A binder for this site on a Streptomyces SDR family NAD(P)-dependent oxidoreductase faced a mixed chemical problem. A β-strand offered backbone groups for hydrogen bonding, while around it lay leucines, a proline-rich loop and an acidic loop.

Target sequence: MPVYAGRKAVVLGGATGLGLTIAKGLVEGGADVLVTGGPGADLDTAATEVGSCAHVVRCDPADAAAVEALAPVVEARLGRVDLLVVHADGGLPAPPAPGLLRLLDEDAPVVLTSGDGGGDTAFNSLAPPACCRPARTP

Starting minibinder: QKYKKREFDFPLKDENGKIFAKFIIIFEGGSGDFFELLKNILREQKNKKEKYKIYKKAYDKFSKEDPELKKLLEKELKKLQ

A model of the two together, with the target as the first chain:
């Protein structure tokens, strides 16, 4: 059984940097993932890297109105959300809008990160005990 | 303090005071930027008592080693009393 089978994750800022690394790891572990990238992000490359099973959407994570408009898209693709990651490439991560927060399952973590951190926290929040995790990616 | 990696987590209550989400901040940057991130998140928290608890938790965790962040947090705590 894949580590994140049946789990739903959103990675805001997931088209670049650490956000993309997190998104790839979640998809590789079997999660259903929706990824956003800002206006300057290369969404074609991000879609190639995360694969066709993830949904890649343009949205500026620093634009609260744009993030609010994501909620119906997220609900239609994922339903409820088990993990929300907010990654800012070189800036302050914007807090997720209330509409998106309302899609979170009980106790679902919201991980806000910038720079080179938060990946292990995100992965551990979805994973069963470590003895059951898949071991490797190349 | 400047350019520190700070980890800080708290529950956020949404709608009617029910615990809805666990916020986890993992941020590398200055004291002012960390404070601004925390302040931006807490705009979603309308309950002043819950806001105070979260700022107090940050104060207790960071103030001994970070006088700049201590000052910023004291200002918010005063507003919420």
């Amino acid at each position: 059984m894949p580590v994140y089978a049946g789990r739903k994750a959103v990675v805001l800022g997931g088209a670049t940097g650490l956000g993309l690394t997190i998104a790839k790891g979640l998809v590789e572990g079997g999660a259903d993932v929706l990824v956003t990238g800002g206006p300057g992000a290369d969404l074609d490359t991000a879609a190639t890297e995360v694969g066709s099973c993830a949904h890649v959407v343009r949205c500026d994570p620093a634009d609260a109105a744009a993030v609010e408009a994501l909620a119906p898209v997220v609900e239609a693709r994922l339903g409820r959300v088990d993990l929300l990651v907010v990654h800012a490439d070189g800036g302050l991560p914007a807090p997720p809008a209330p509409g998106l927060l309302r899609l979170l399952d009980e106790d679902a973590p919201v991980v806000l990160t910038s720079g080179d951190g938060g990946g292990d926290t995100a992965f551990n929040s979805l994973a069963p005990p470590a003895c059951c995790r898949p071991a490797r990616t190349p | 303090q400047k350019y520190k990696k700070r980890e800080f987590d708290f529950p956020l209550k949404d709608e009617n005071g029910k615990i809805f989400a666990k916020f986890i901040i993992i941020f590398e940057g200055g004291s002012g930027d960390f404070f601004e991130l925390l302040k931006n998140i807490l705009r979603e928290q309308k309950n002043k008592k819950e806001k105070y608890k979260i700022y107090k938790k940050a104060y207790d965790k960071f103030s001994k080693e970070d006088p700049e962040l201590k000052k910023l947090l004291e200002k918010e705590l005063k507003k919420l009393q």

The binder's second strand paired with the target's strand at Val110 and Leu112, and its first helix lay against the loop bearing Leu92, Pro93 and Pro95. Below, residues numbered under 82 belong to the binder and higher numbers to the target. All structures were computed, and each outcome was inferred from a prediction's interface score rather than measured. Every variant was compared with the parent sequence, the best design up to that point.

## Variant 1: F23Y+E36Q

Phe23, on the pairing strand, packed against Leu101, Val110 and Leu112, while helical Glu36 touched Leu92. The variant was superior by the score and became the parent sequence. Tyr23 exchanged Leu101 for Pro96, Gln36 stayed on Leu92, and Lys22 gained a salt bridge to Asp107. Aromatic packing on proline and removal of a charge beside leucine were both plausible contributors.

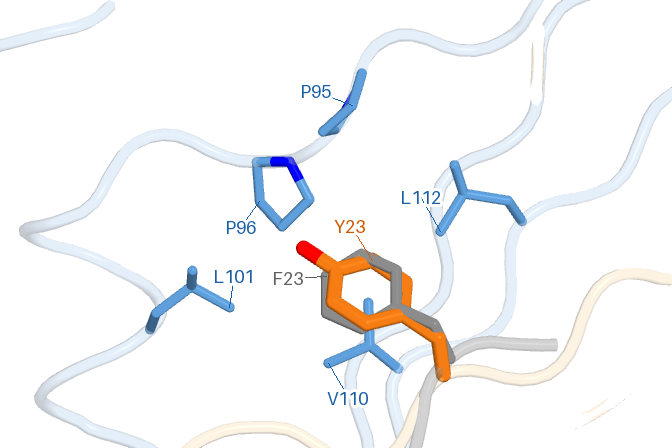
F23Y beside Pro96, Val110 and Leu112, with the old side chain gray, the new one orange and target residues blue. Only one of the repeated predictions is pictured each time, with dashes for its possible hydrogen bonds; the discussion ignores those that don't recur across predictions.

## Variant 2: K22I+E28K

Lys22 formed that salt bridge and a backbone hydrogen bond to Val110; Glu28, farther along the strand, grazed Ser114. Predicted affinity was far lower, and no reliable binding mode emerged. Isoleucine could not pair with Asp107's charge, a likely cost, although the charge reversal at 28 may also have mattered.

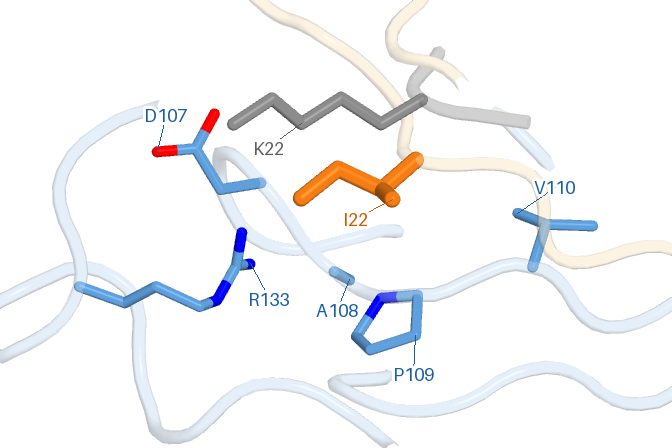
K22I near Asp107, Ala108 and Val110.

## Variant 3: K22R+I41L

Lys22 faced Asp107, and Ile41 in the helix rested on Leu112. The pair was predicted to be advantageous and was carried into the parent sequence. Arg22 kept the salt bridge and added a hydrogen bond to the Glu106 backbone, as its broad guanidinium group allows. Leu41 reached Pro95 as well as Leu112, although Asn40 lost its packing on Pro95. Either mutation could have supplied the gain.

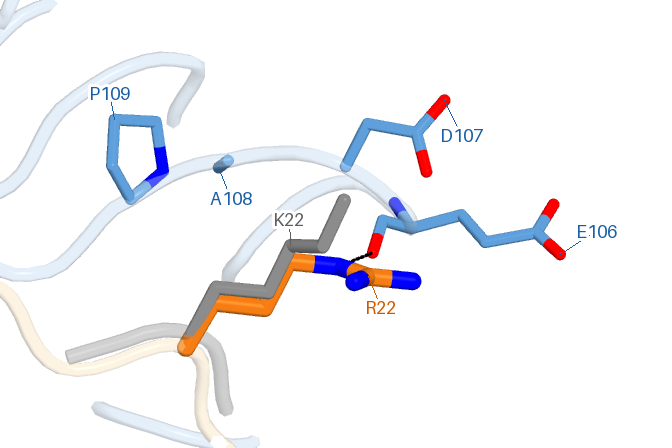
K22R beside Glu106 and Asp107.

## Variant 4: K5N+F27V

Lys5, on the first strand, brushed Thr121, whereas Phe27 on the pairing strand covered Leu92, Pro93 and Ser114. This combination was inferior by the score. Asn5 only skimmed Gly117, and Val27 touched Pro93 and Thr113 but not Leu92 or Ser114. Valine was probably too small to span the loop and strand.

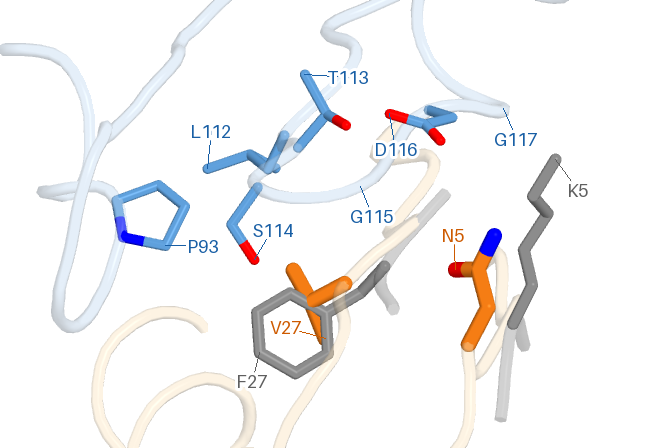
F27V and K5N with Pro93, Thr113, Ser114 and Gly117.

## Variant 5: F20L+G32S

In the current parent, strand residue Phe20 lay against Leu101, and helical Gly32 had no persistent partner. The mutations were predicted to be tolerated, leaving the parent in place. Leu20 made only marginal contact with Leu101 and Ser32 found no partner, suggesting that the ring at 20 contributed little.

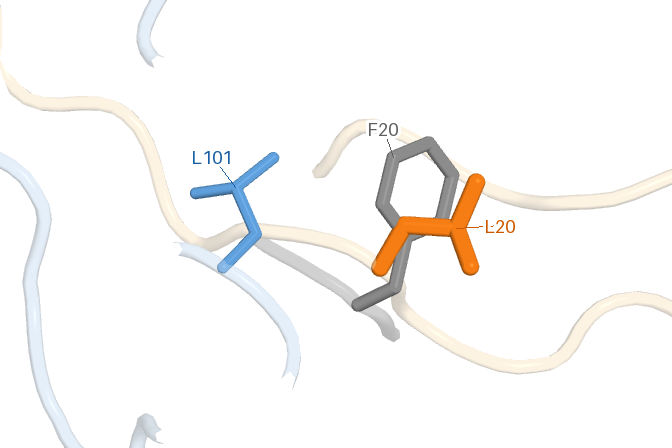
F20L next to Leu101.

## Variant 6: F20K+I25A

Phe20 packed on Leu101, and Ile25 in the same strand lightly touched Leu112. Predicted affinity was essentially unchanged, so the parent was retained. Lys20 and Ala25 just grazed those leucines, while Asn40 regained Pro95. Neither position seemed to need a large hydrophobic group.

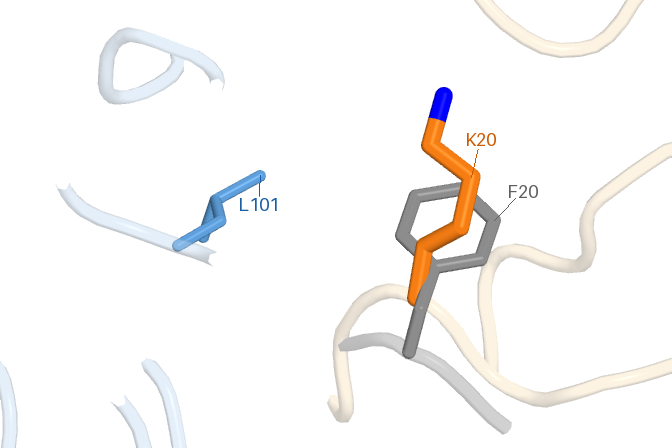
F20K next to Leu101.

## Variant 7: E7D+A21S

Glu7, on the first strand, made no lasting target contact; Ala21, on the pairing strand, sat against Leu101. These substitutions were predicted to be severely damaging. Asp7 remained unengaged, but Ser21 left Leu101 and hydrogen-bonded to the Ala108 backbone, and Arg22 lost both Glu106 and Asp107. The new hydroxyl may have drawn the strand away from its better contacts.

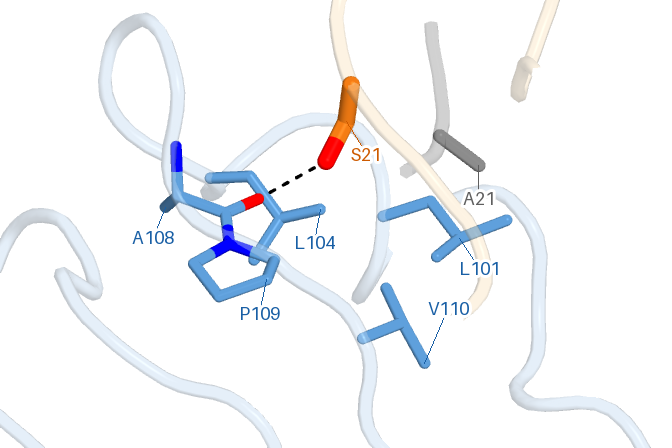
A21S among Leu101, Ala108 and Val110.

## Variant 8: A21R+R22Y

Ala21 contacted Leu101, and Arg22 engaged Glu106, Asp107 and the Val110 backbone. The changes were expected to hurt. The binder shifted: Arg21 took over backbone pairing with Val110, Tyr22 packed on Val110 and Leu112, and Tyr23 lost its hydrophobic partners. The strand had apparently slipped in register, forfeiting the salt bridge at 22.

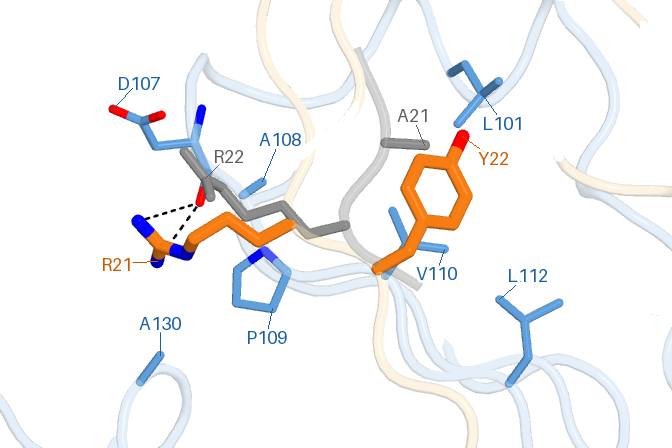
A21R and R22Y with Leu101, Asp107, Val110 and Leu112.

## Variant 9: F27V+L37G

Phe27 spanned Leu92, Pro93 and Ser114, and helical Leu37 also lay on Pro93. Predicted affinity fell. Val27 touched Leu92 and Thr113, while Gly37 scarcely reached Leu92. Neither now covered Pro93, a likely penalty, and glycine may also have loosened the helix.

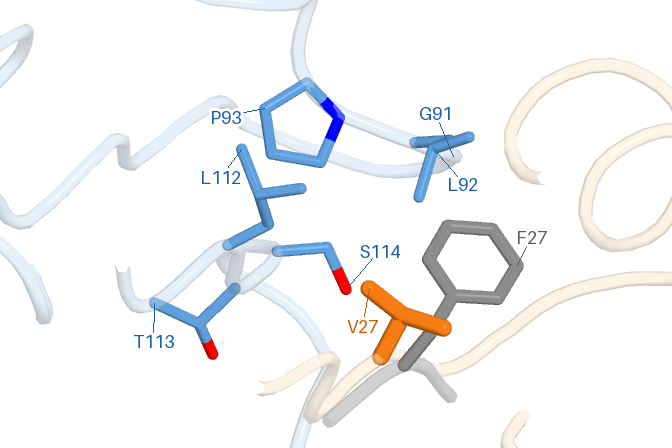
F27V beside Leu92, Pro93 and Thr113.

## Variant 10: R22Q+I25L

Arg22 bonded to Glu106 and Asp107, while Ile25 was at the edge of Leu112. The score placed this variant below the parent. Gln22 made backbone hydrogen bonds to Ala108 and Val110, and Leu25 packed more fully on Leu112. These gains apparently could not replace a positive charge at the acidic loop.

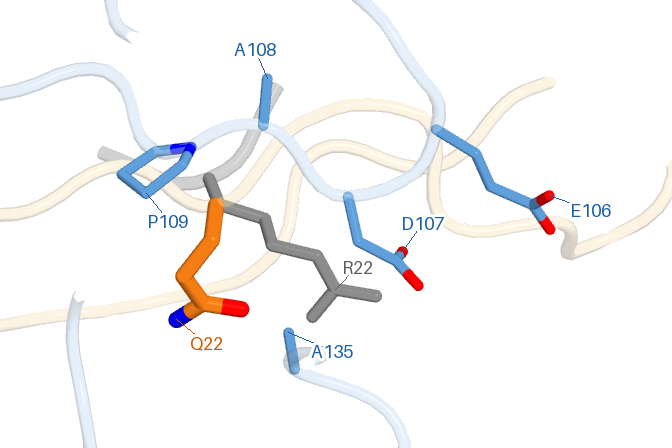
R22Q near Glu106, Asp107 and Ala108.

## Variant 11: E7S+F27V

Glu7 lacked a regular partner, and Phe27 lay across Leu92, Pro93 and Ser114. The result was greatly inferior by the score. Ser7 stayed unengaged and Val27 packed only on Thr113. As in both earlier Val27 variants, Arg22 lost Glu106 and Ile26 lost Val111, suggesting that the ring helped seat the whole strand. The larger drop here may have reflected complete loss of loop contact at 27, or an unseen effect of Ser7.

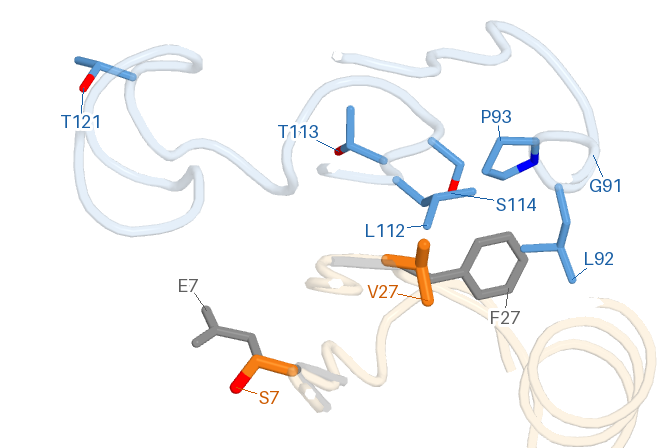
E7S and F27V with Leu92, Pro93, Thr113 and Thr121.

## Variant 12: A21I+L37M

Ala21 and Leu37 rested on Leu101 and Pro93, respectively. Predicted affinity dropped sharply. Ile21 kept Leu101, and Met37 added Leu92 and Leu112, but Arg22 lost its bonds to Glu106 and Asp107, and Tyr23 left Pro96. Lys18 gained a salt bridge to Glu106, evidently without compensating. Extra bulk at either position may have displaced the strand.

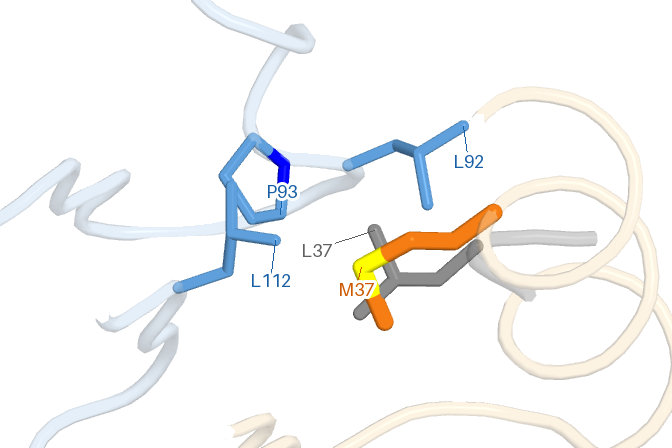
L37M against Leu92, Pro93 and Leu112.

## Variant 13: K5R+L37F

Lys5 just reached Thr121, and Leu37 packed on Pro93. The mutations were expected to hurt badly, and the complex could not be modelled with confidence. A rigid ring may have crowded the loop, but no contacts were available to test this or to exclude Arg5.

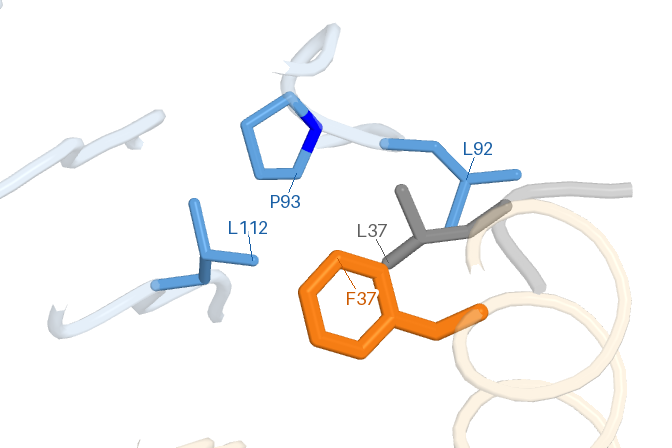
L37F near Leu92, Pro93 and Leu112.

## Variant 14: D33E+Q36L

Asp33 and Gln36, a helical turn apart, both contacted Leu92. The variant was inferior by the score. Leu36 kept that contact, whereas Glu33 largely withdrew, and Glu28 came close to the like-charged Asp120. Repulsion or weaker packing at 33 may have outweighed any benefit of a more hydrophobic residue at 36.

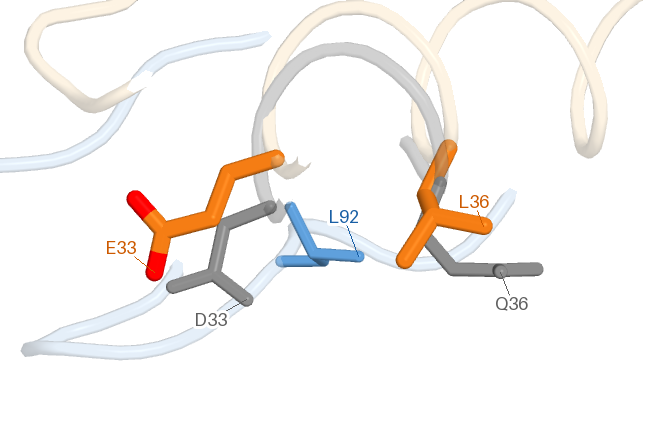
D33E and Q36L around Leu92.

## Variant 15: L37D+N40Q

Leu37 covered Pro93, while Asn40, a turn later, skimmed Leu92 and Pro95. Predicted affinity was much lower. Asp37 touched Leu92 instead, Gln40 had no stable contact, and Tyr23 and Phe27 lost Pro96 and Ser114, respectively. A carboxylate was probably costly to desolvate against this nonpolar loop.

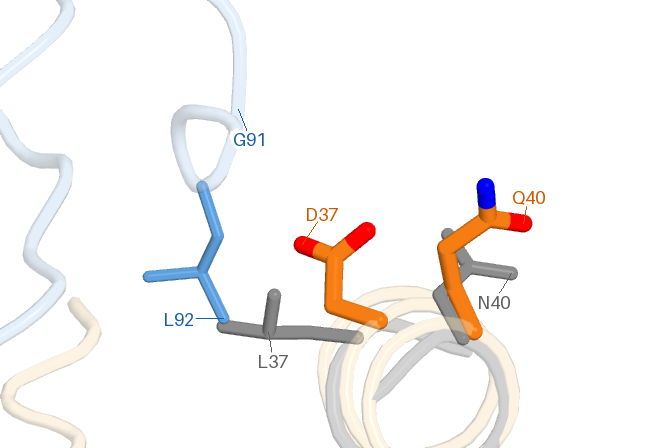
L37D and N40Q near Gly91 and Leu92, with the old binder superimposed on the new pose.

## Variant 16: R22Y+Y23D

Arg22 held the acidic loop, and Tyr23 lay on Pro96, Val110 and Leu112. Replacing both was predicted to be highly damaging and yielded no trustworthy pose. The likely cause was losing the salt bridge while also presenting a charge to a hydrophobic patch.

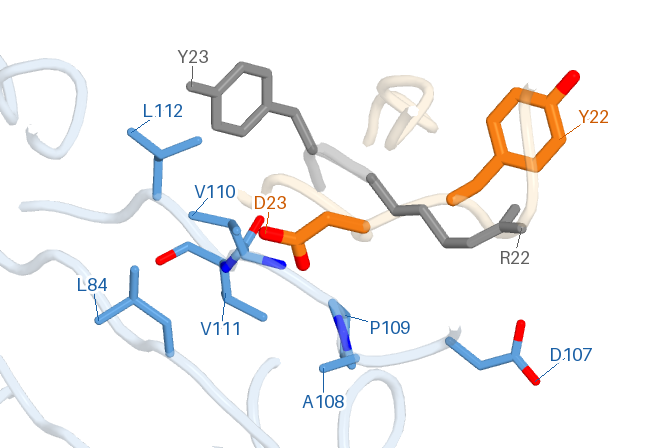
R22Y and Y23D near Asp107, Val110 and Leu112, with the variant superimposed on the parent's pose.

## Variant 17: Y23E+N40R

Tyr23 occupied that same patch, and Asn40 lay at the fringe of Leu92 and Pro95. By the score this variant was far inferior, with its placement uncertain. Arg22 was retained this time, which pointed to an acid at 23 as a liability, though Arg40 could have contributed.

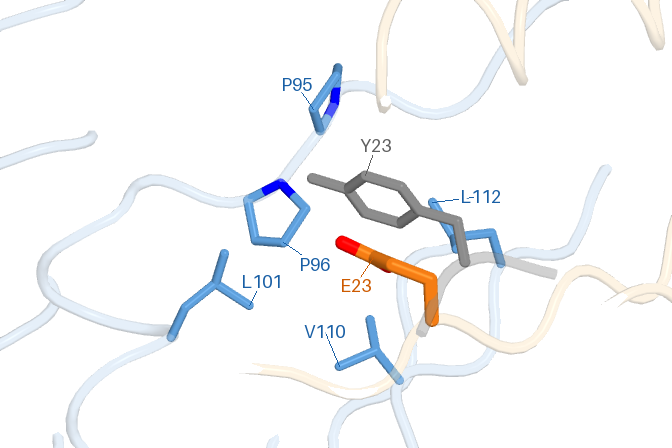
Y23E among Pro96, Val110 and Leu112.

## Variant 18: L37V+L41R

Leu37 touched Pro93, and Leu41 touched Pro95 and Leu112. The pair was predicted to be roughly neutral and was not adopted. In a shifted pose, Val37 contacted Leu92, Pro93 and Leu112, and Arg41 kept leucine's partners, presumably through its aliphatic stem. New contacts, including a Lys2 salt bridge to Asp116, may have offset losses at Arg22, Tyr23 and Phe27.

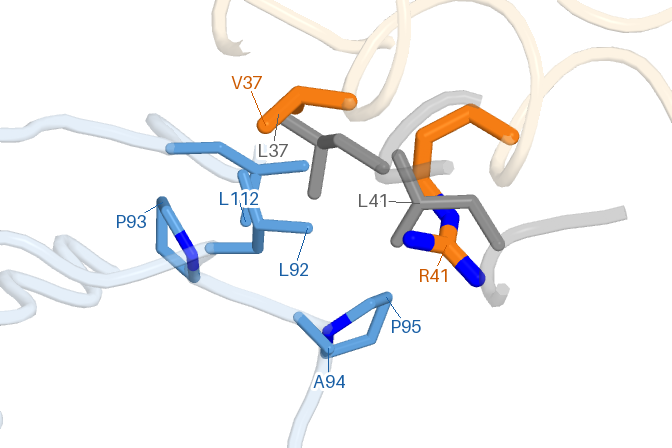
L37V and L41R with Leu92, Pro93, Pro95 and Leu112.

## Variant 19: Y23W+I26T

Tyr23 packed on Pro96, Val110 and Leu112; Ile26 packed on Val111 and hydrogen-bonded through its backbone to Leu112 and Thr113. Predicted affinity was far lower, and no dependable arrangement was found. Tryptophan may have been too large, or threonine too polar beside Val111; the effects could not be separated.

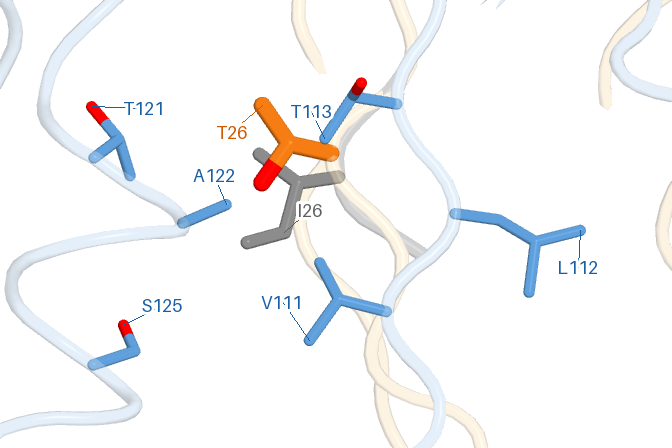
I26T near Val111, Leu112 and Thr113.

## The final design and the target's preferences

Variant 3, carrying K22R+F23Y+E36Q+I41L, was the best overall. It was far superior to the starting design by the score, with a confidently predicted interface.

Final sequence: QKYKKREFDFPLKDENGKIFARYIIIFEGGSGDFFQLLKNLLREQKNKKEKYKIYKKAYDKFSKEDPELKKLLEKELKKLQ

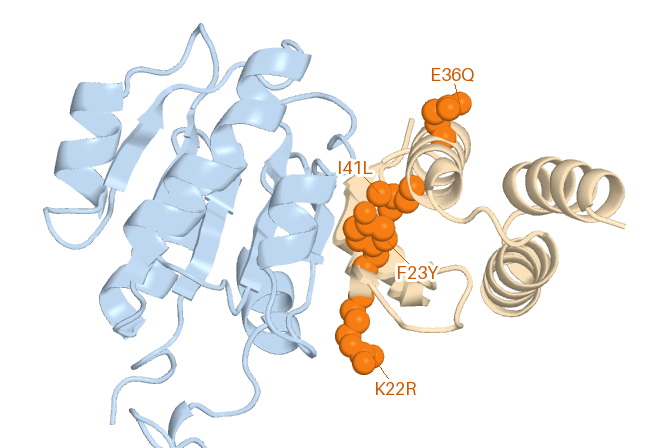
The final complex, with the target pale blue, the binder pale orange and side chains changed from the start as orange spheres.

Since mutations came in pairs, individual preferences remained inferences. The predictions favored a strand whose residues 22, 24 and 26 hydrogen-bonded to Val110, Leu112 and Thr113, with the isoleucines at 24 and 26 against Val111. They favored a small nonpolar residue at 21, a positive charge at 22 (arginine in the best design) facing Asp107, tyrosine at 23 over Pro96, Val110 and Leu112, and phenylalanine at 27 across Leu92, Pro93 and Ser114.

On the helix, the preferred set was Asp33 and Gln36 against Leu92, a compact aliphatic residue at 37 on Pro93, and leucine at 41, although arginine was tolerated there alongside Val37. Positions 20, 25 and 32 appeared permissive. The predictions argued against uncharged residues at 22, acids at 23 or 37, valine at 27, larger or polar residues at 21, and glycine, methionine or phenylalanine at 37.